# Side-chain substitutions in a minibinder against a RuvB winged helix domain

The target was a bacterial protein containing a RuvB C-terminal winged helix domain. Its binding site combined helical surfaces with neighbouring loops rich in glycine and proline, and included several lysines.

Target sequence: MLEIDKKGLDSMDRKIIQAITHKFGGGPVGLKTLAMVVSEEPDTIEEVYEPYLIREGLINRTPKGRIATTLLYEYLNETPPPSLQQKLGF

Starting minibinder, 90 residues: SLEERKAELKQKIKIAEAKFEIKMAKLEKKYKKKLEKAKKEGDKKKVEELEKEQEAGNDVLTEAYSIVAFKINEEIEEVEKLIEEEKKNQ

Binder helix 1 lay against target K64 and K87, while helix 2 ran across the target's K23–V37 region. Each variant was compared with the template, the best design up to that point. All structures and binding effects described here came from computation rather than measurement.

## E17Y + N73W

E17Y + N73W was predicted to boost binding and became the template. On helix 1, binder Y17 exchanged a salt bridge with target K87 for packing against P28 and K87 and a hydrogen bond to K64. On helix 2, W73 gave up a hydrogen bond to the target's K23 backbone but covered K23, F24 and G25. Either ring may have helped by burying more surface.

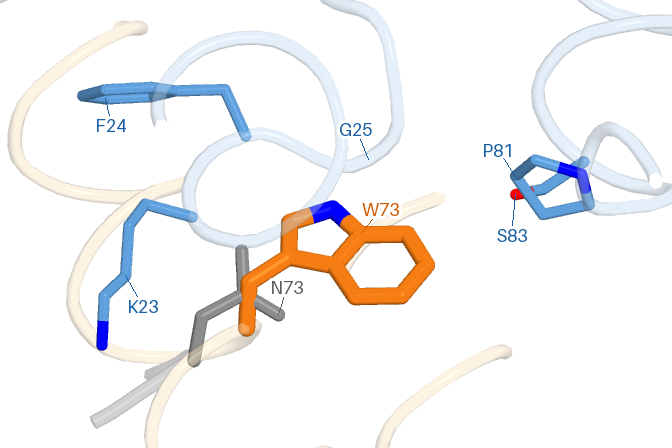
N73W beside target K23, F24 and G25, with the old side chain gray, the new one orange and target residues blue. Throughout, dashed lines are the polar contacts of just the one model drawn; the text goes by what most predictions agree on, which may be fewer bonds.

## F20L + E21R

Computed binding went down sharply with F20L + E21R, and no reliable pose emerged. In the template, these helix 1 residues both engaged target K64, F20 by packing and E21 by a salt bridge. A smaller hydrophobe and a reversed charge plausibly undermined that arrangement.

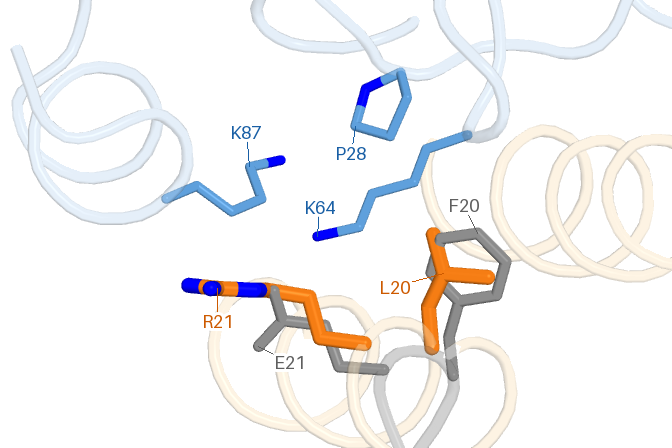
F20L + E21R laid onto the template's pose, near target P28, K64 and K87.

## M24F + W73N

With M24F + W73N, computed binding went up, and both substitutions were carried forward. Binder M24 on helix 1 had touched only target K64, whereas phenylalanine also reached P63, a suitable partner for an aromatic ring. N73 regained its hydrogen bond to the target's K23 backbone. Tryptophan was thus dispensable, although the individual contributions were not separated.

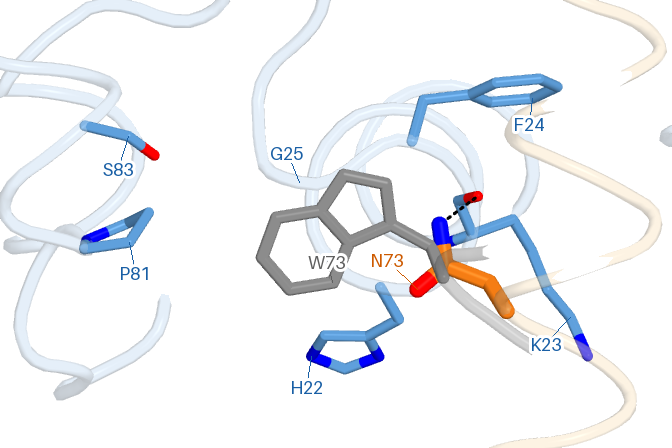
W73N beside target K23, F24 and G25.

## Y17A + F24L

Y17A + F24L was predicted to diminish binding greatly. Binder A17 no longer reached target P28 or K87, and L24 kept K64 but lost P63. Binder F20 also left K64, suggesting that the smaller side chains loosened helix 1's fit.

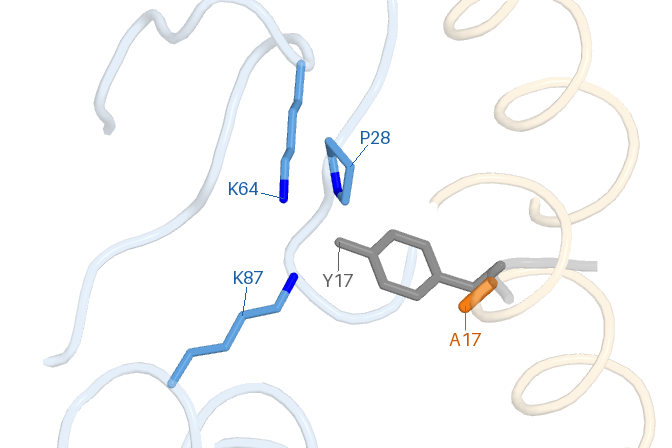
Y17A near target P28, K64 and K87.

## E63Y + F70Y

A large fall in computed binding followed E63Y + F70Y, both on helix 2. Binder E63 had hydrogen-bonded to the backbone of target L31, K32 and T33 and to the T33 side chain. These residues begin a helix, where exposed amide groups suit a carboxylate cap, and Y63 only grazed T33. Binder Y70 retained target K23, F24 and V37, losing M36, so the missing cap seemed the likelier cause.

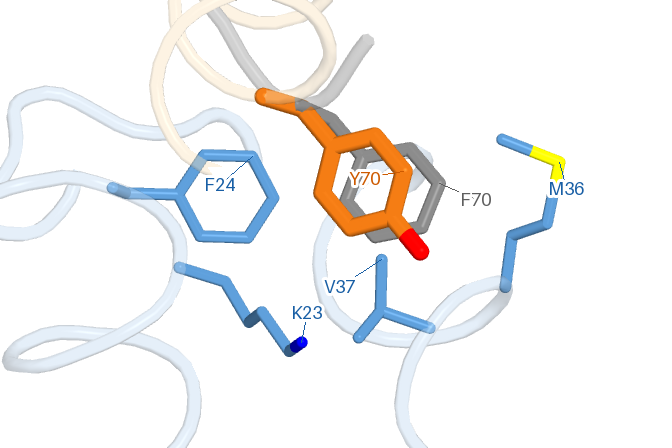
F70Y among target K23, F24, M36 and V37.

## A64P + A69V

A64P + A69V, on helix 2, was predicted to boost binding and gave the next template. Binder A69 had scarcely met target K23, whereas the larger valine packed against target F24, probably adding hydrophobic burial. Binder position 64 made no stable target contact before or after, so the contacts could not explain any effect of proline.

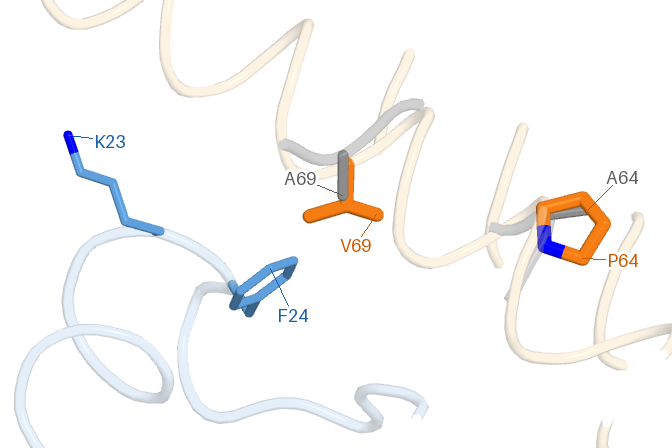
A64P + A69V, with target K23 and F24.

## F70Y + E77R

F70Y + E77R left computed binding essentially unchanged, and the template stayed. Binder Y70 preserved the packing on target K23, F24 and V37. Further along helix 2, R77 replaced the salt bridge to target K23 with a nearby like charge, perhaps offset by a new hydrogen bond to the H22 backbone. The apparent tolerance of Y70 further implicated E63Y in the earlier loss.

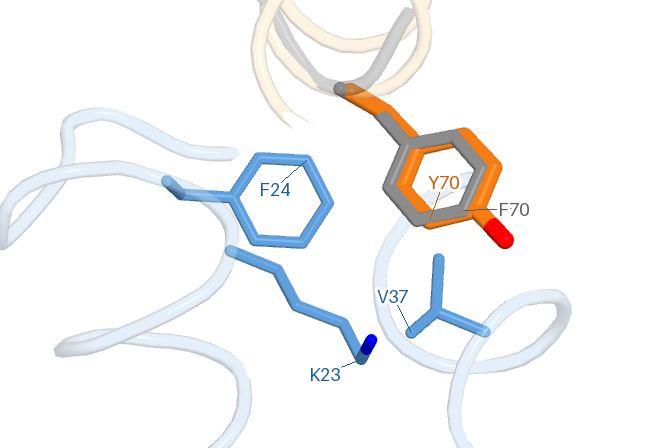
F70Y against target K23, F24 and V37.

## E21Q + F70I

Computed binding went down with E21Q + F70I. Neutral Q21 lost the binder's salt bridge to target K64 and hardly touched it. Binder I70 met the same residues as phenylalanine, but N73 stopped packing on target K23 and E77 lost its salt bridge there. Weaker engagement of either lysine could have been responsible.

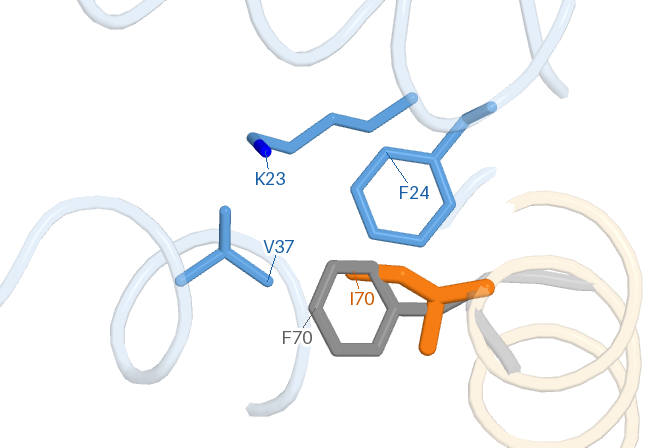
F70I against target K23, F24 and V37.

## F24E + S66K

F24E + S66K was predicted to diminish binding severely, leaving the pose uncertain. Binder F24 had covered target P63 and K64, while S66 on helix 2 had fitted against V29 and T33 and hydrogen-bonded to the G30 backbone. Glutamate probably suited the proline poorly, and lysine may have been too long for the serine's space.

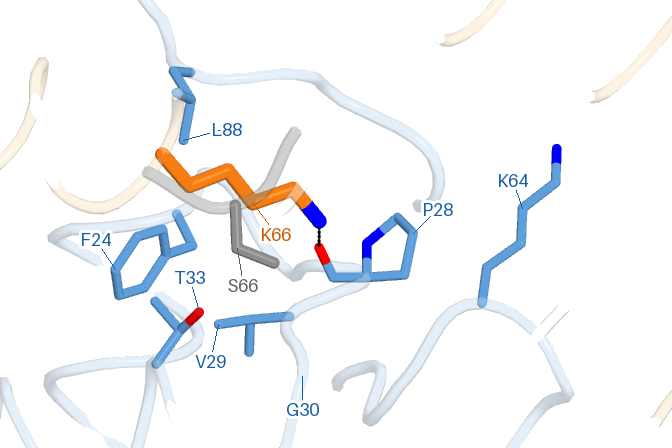
S66K near target V29, G30 and T33.

## E21Q + E63D

For E21Q + E63D, computed binding went down. The binder again lost its salt bridge to target K64. D63 kept its charge and its hydrogen bonds with target T33, but not those to the L31 and K32 backbone, suggesting that aspartate was too short to complete the cap.

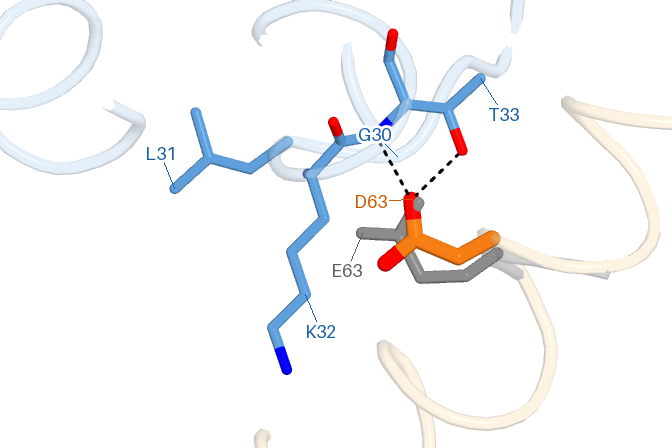
E63D beside target G30, L31, K32 and T33.

## F24H + V69L

F24H + V69L was predicted to diminish binding. The smaller, more polar ring of binder H24 touched target K64 but not P63. Binder L69 packed on target F24 as valine had, making position 24 the more evident suspect.

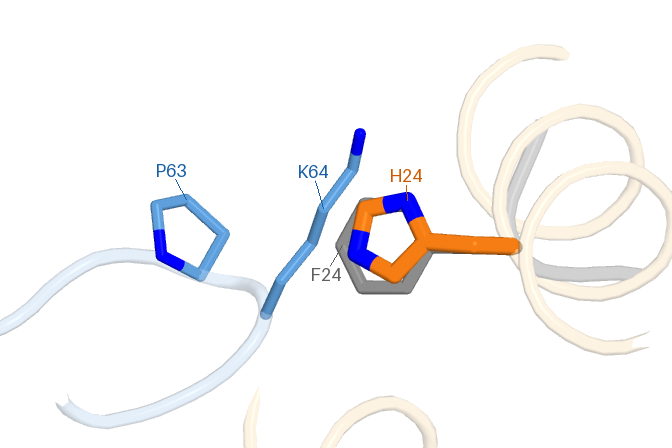
F24H beside target P63 and K64.

## F20H + E77R

Computed binding also went down with F20H + E77R. Binder H20 lost the packing on target K64, and R77 set a positive charge near target K23, this time without bonding to H22. Since E77R had been tolerated alongside F70Y, F20H was a plausible cause, though arginine may have contributed.

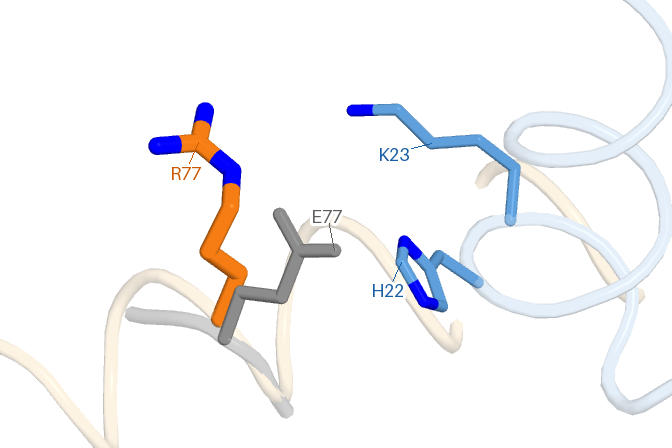
E77R near target H22 and K23.

## E63T + N73W

E63T + N73W brought a steep drop in computed binding. Binder T63, short and uncharged, lost the helix cap and only brushed target T33, while binder T62 stopped packing on K64. W73 traded its backbone hydrogen bond for packing on target H22, K23, G25 and P81. Tryptophan had featured in an earlier improvement, so position 63 more probably explained the loss.

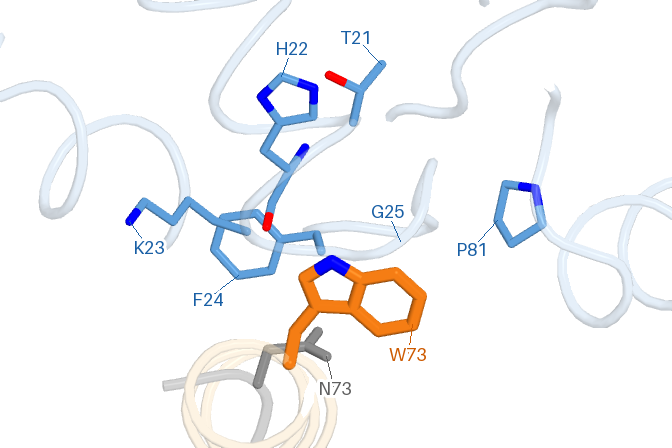
N73W among target H22, K23, G25 and P81.

## Y17D + Y65L

Computed binding held about level with Y17D + Y65L, which was not adopted. Binder Y17 had packed on target P28 and K87, and Y65 on helix 2 had packed on P28 and hydrogen-bonded to K87. Neither replacement kept a stable contact. The contacts did not explain this tolerance, but it suggested that neither tyrosine was essential.

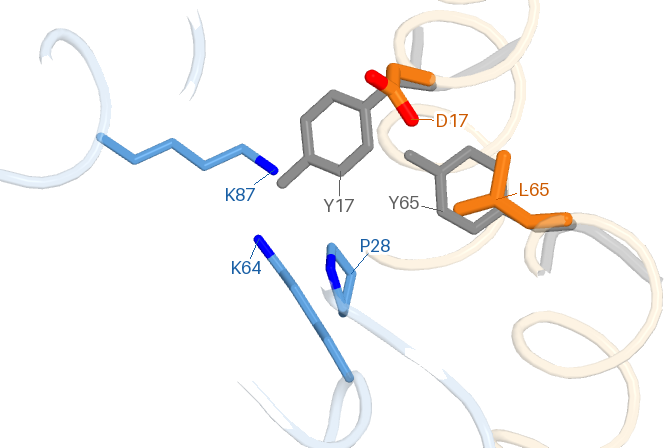
Y17D + Y65L near target P28, K64 and K87.

## F24L + Y65E

F24L + Y65E was predicted to diminish binding substantially. Binder L24 again missed target P63, and E65 lost touch with P28 and K87. The pose shifted, taking binder F20 and T62 off target K64, although binder E55 gained a salt bridge to R61. Large losses in both F24L variants suggested that leucine was a poor replacement for the ring.

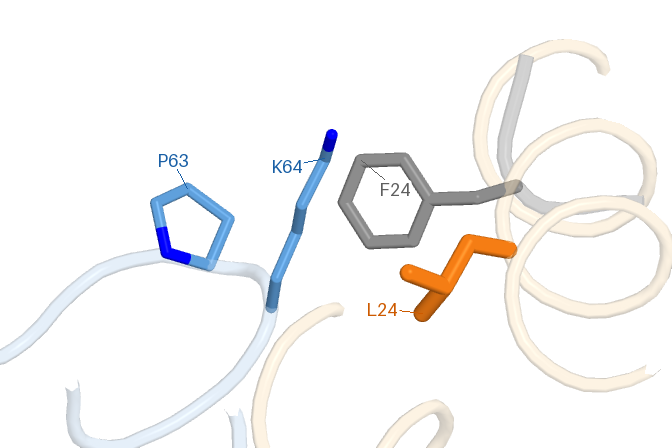
F24L beside target P63 and K64.

## Y17E + E63D

With Y17E + E63D, computed binding went down. Binder E17 recovered its original salt bridge to target K87 but gave up P28. D63 again bonded to target T33 while missing the L31 and K32 backbone. The recurrence supported a need for glutamate's reach, without isolating it.

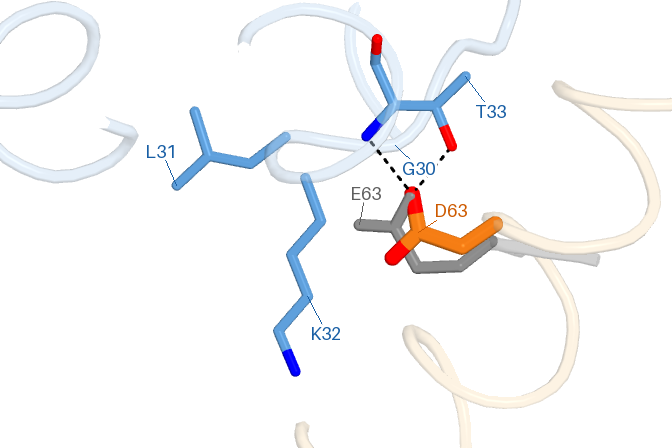
E63D with target G30, L31, K32 and T33.

## F24M + F70A

Computed binding went far down with F24M + F70A. Binder M24 preserved contact with target P63 and K64, but A70 touched only target F24, abandoning K23 and V37. Binder E77 also lost its salt bridge. Uncovering this nonpolar patch probably mattered, on top of any cost of restoring methionine.

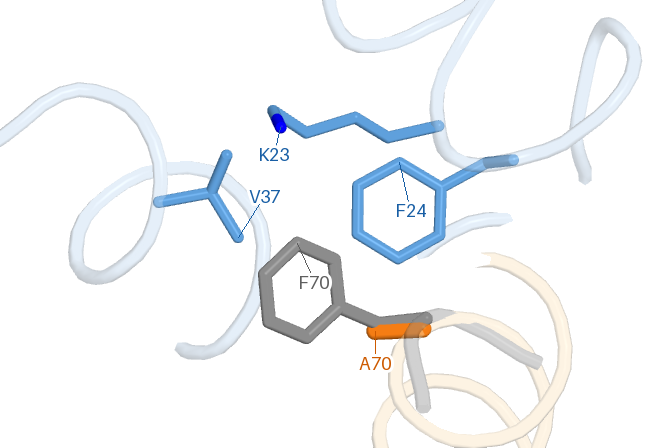
F70A near target K23, F24 and V37.

## E21G + F24E

E21G + F24E was predicted to diminish binding markedly. Binder G21 had no side chain to pair with target K64 and may have destabilized helix 1. E24 packed on K64 without forming a replacement salt bridge and lost P63, although binder N58 gained contact there.

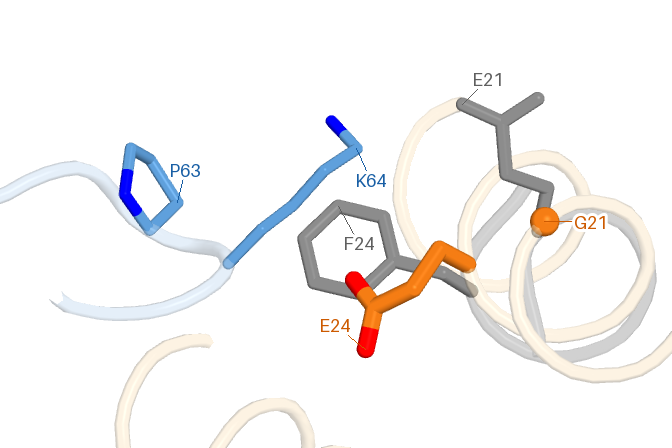
E21G + F24E beside target P63 and K64.

## E63I + F70M

E63I + F70M caused a large decline in computed binding. Nonpolar I63 could not cap the target helix, and binder M70 kept target F24 but lost K23 and V37. Binder T62 and S66 also lost their hydrogen bonds to the target backbone, suggesting disruption along helix 2.

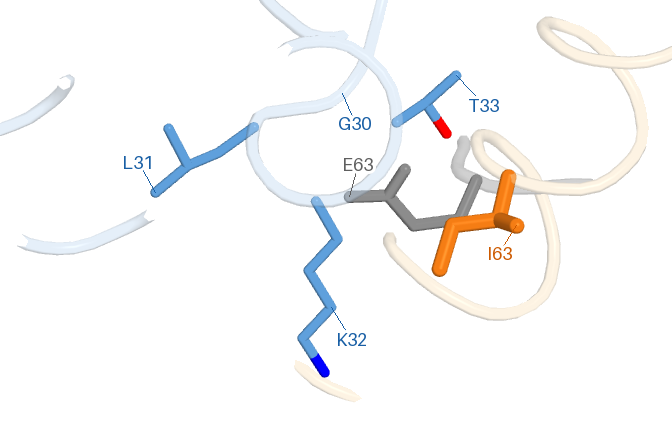
E63I beside target G30, L31, K32 and T33.

## The resulting design

The best design overall was the A64P + A69V variant, which differed from the start by E17Y + M24F + A64P + A69V. Its interface was modelled with confidence, and its predicted binding was far better than the starting design's.

Final sequence: SLEERKAELKQKIKIAYAKFEIKFAKLEKKYKKKLEKAKKEGDKKKVEELEKEQEAGNDVLTEPYSIVVFKINEEIEEVEKLIEEEKKNQ

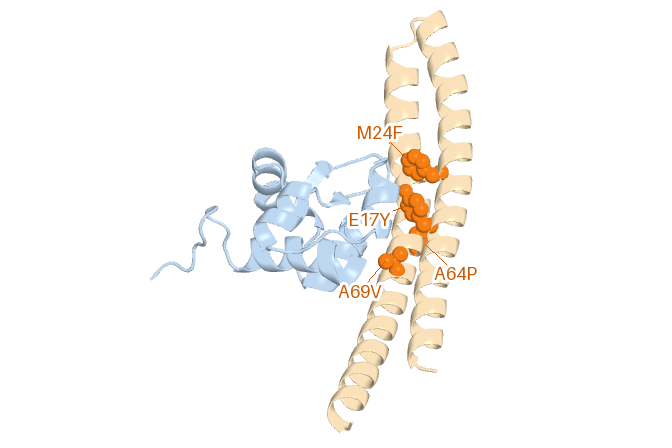
The final complex, with the target pale blue, the binder pale orange and side chains that differ from the start as orange spheres.

## What the target wants from a binder

Because substitutions were paired, preferences for single positions remained inferences. The predictions most consistently favored binder E63, with the charge and length to cap the target helix at L31–T33. Around target P63 and K64, they favored phenylalanine at binder positions 20 and 24 and glutamate at 21.

On helix 2, the favored arrangement placed F70, or possibly tyrosine, over target K23, F24 and V37, with hydrophobic V69 alongside. The small polar binder residues T62, S66 and N73 supplied hydrogen bonds to the target backbone, though T62 was never varied. Binder positions 17, 65 and 77 appeared more tolerant.

The predictions argued against shortening or neutralizing binder E63, removing the negative charge at 21, putting smaller or polar side chains at 20 and 24, replacing the aromatic ring at 70, and introducing a long, charged residue at 66.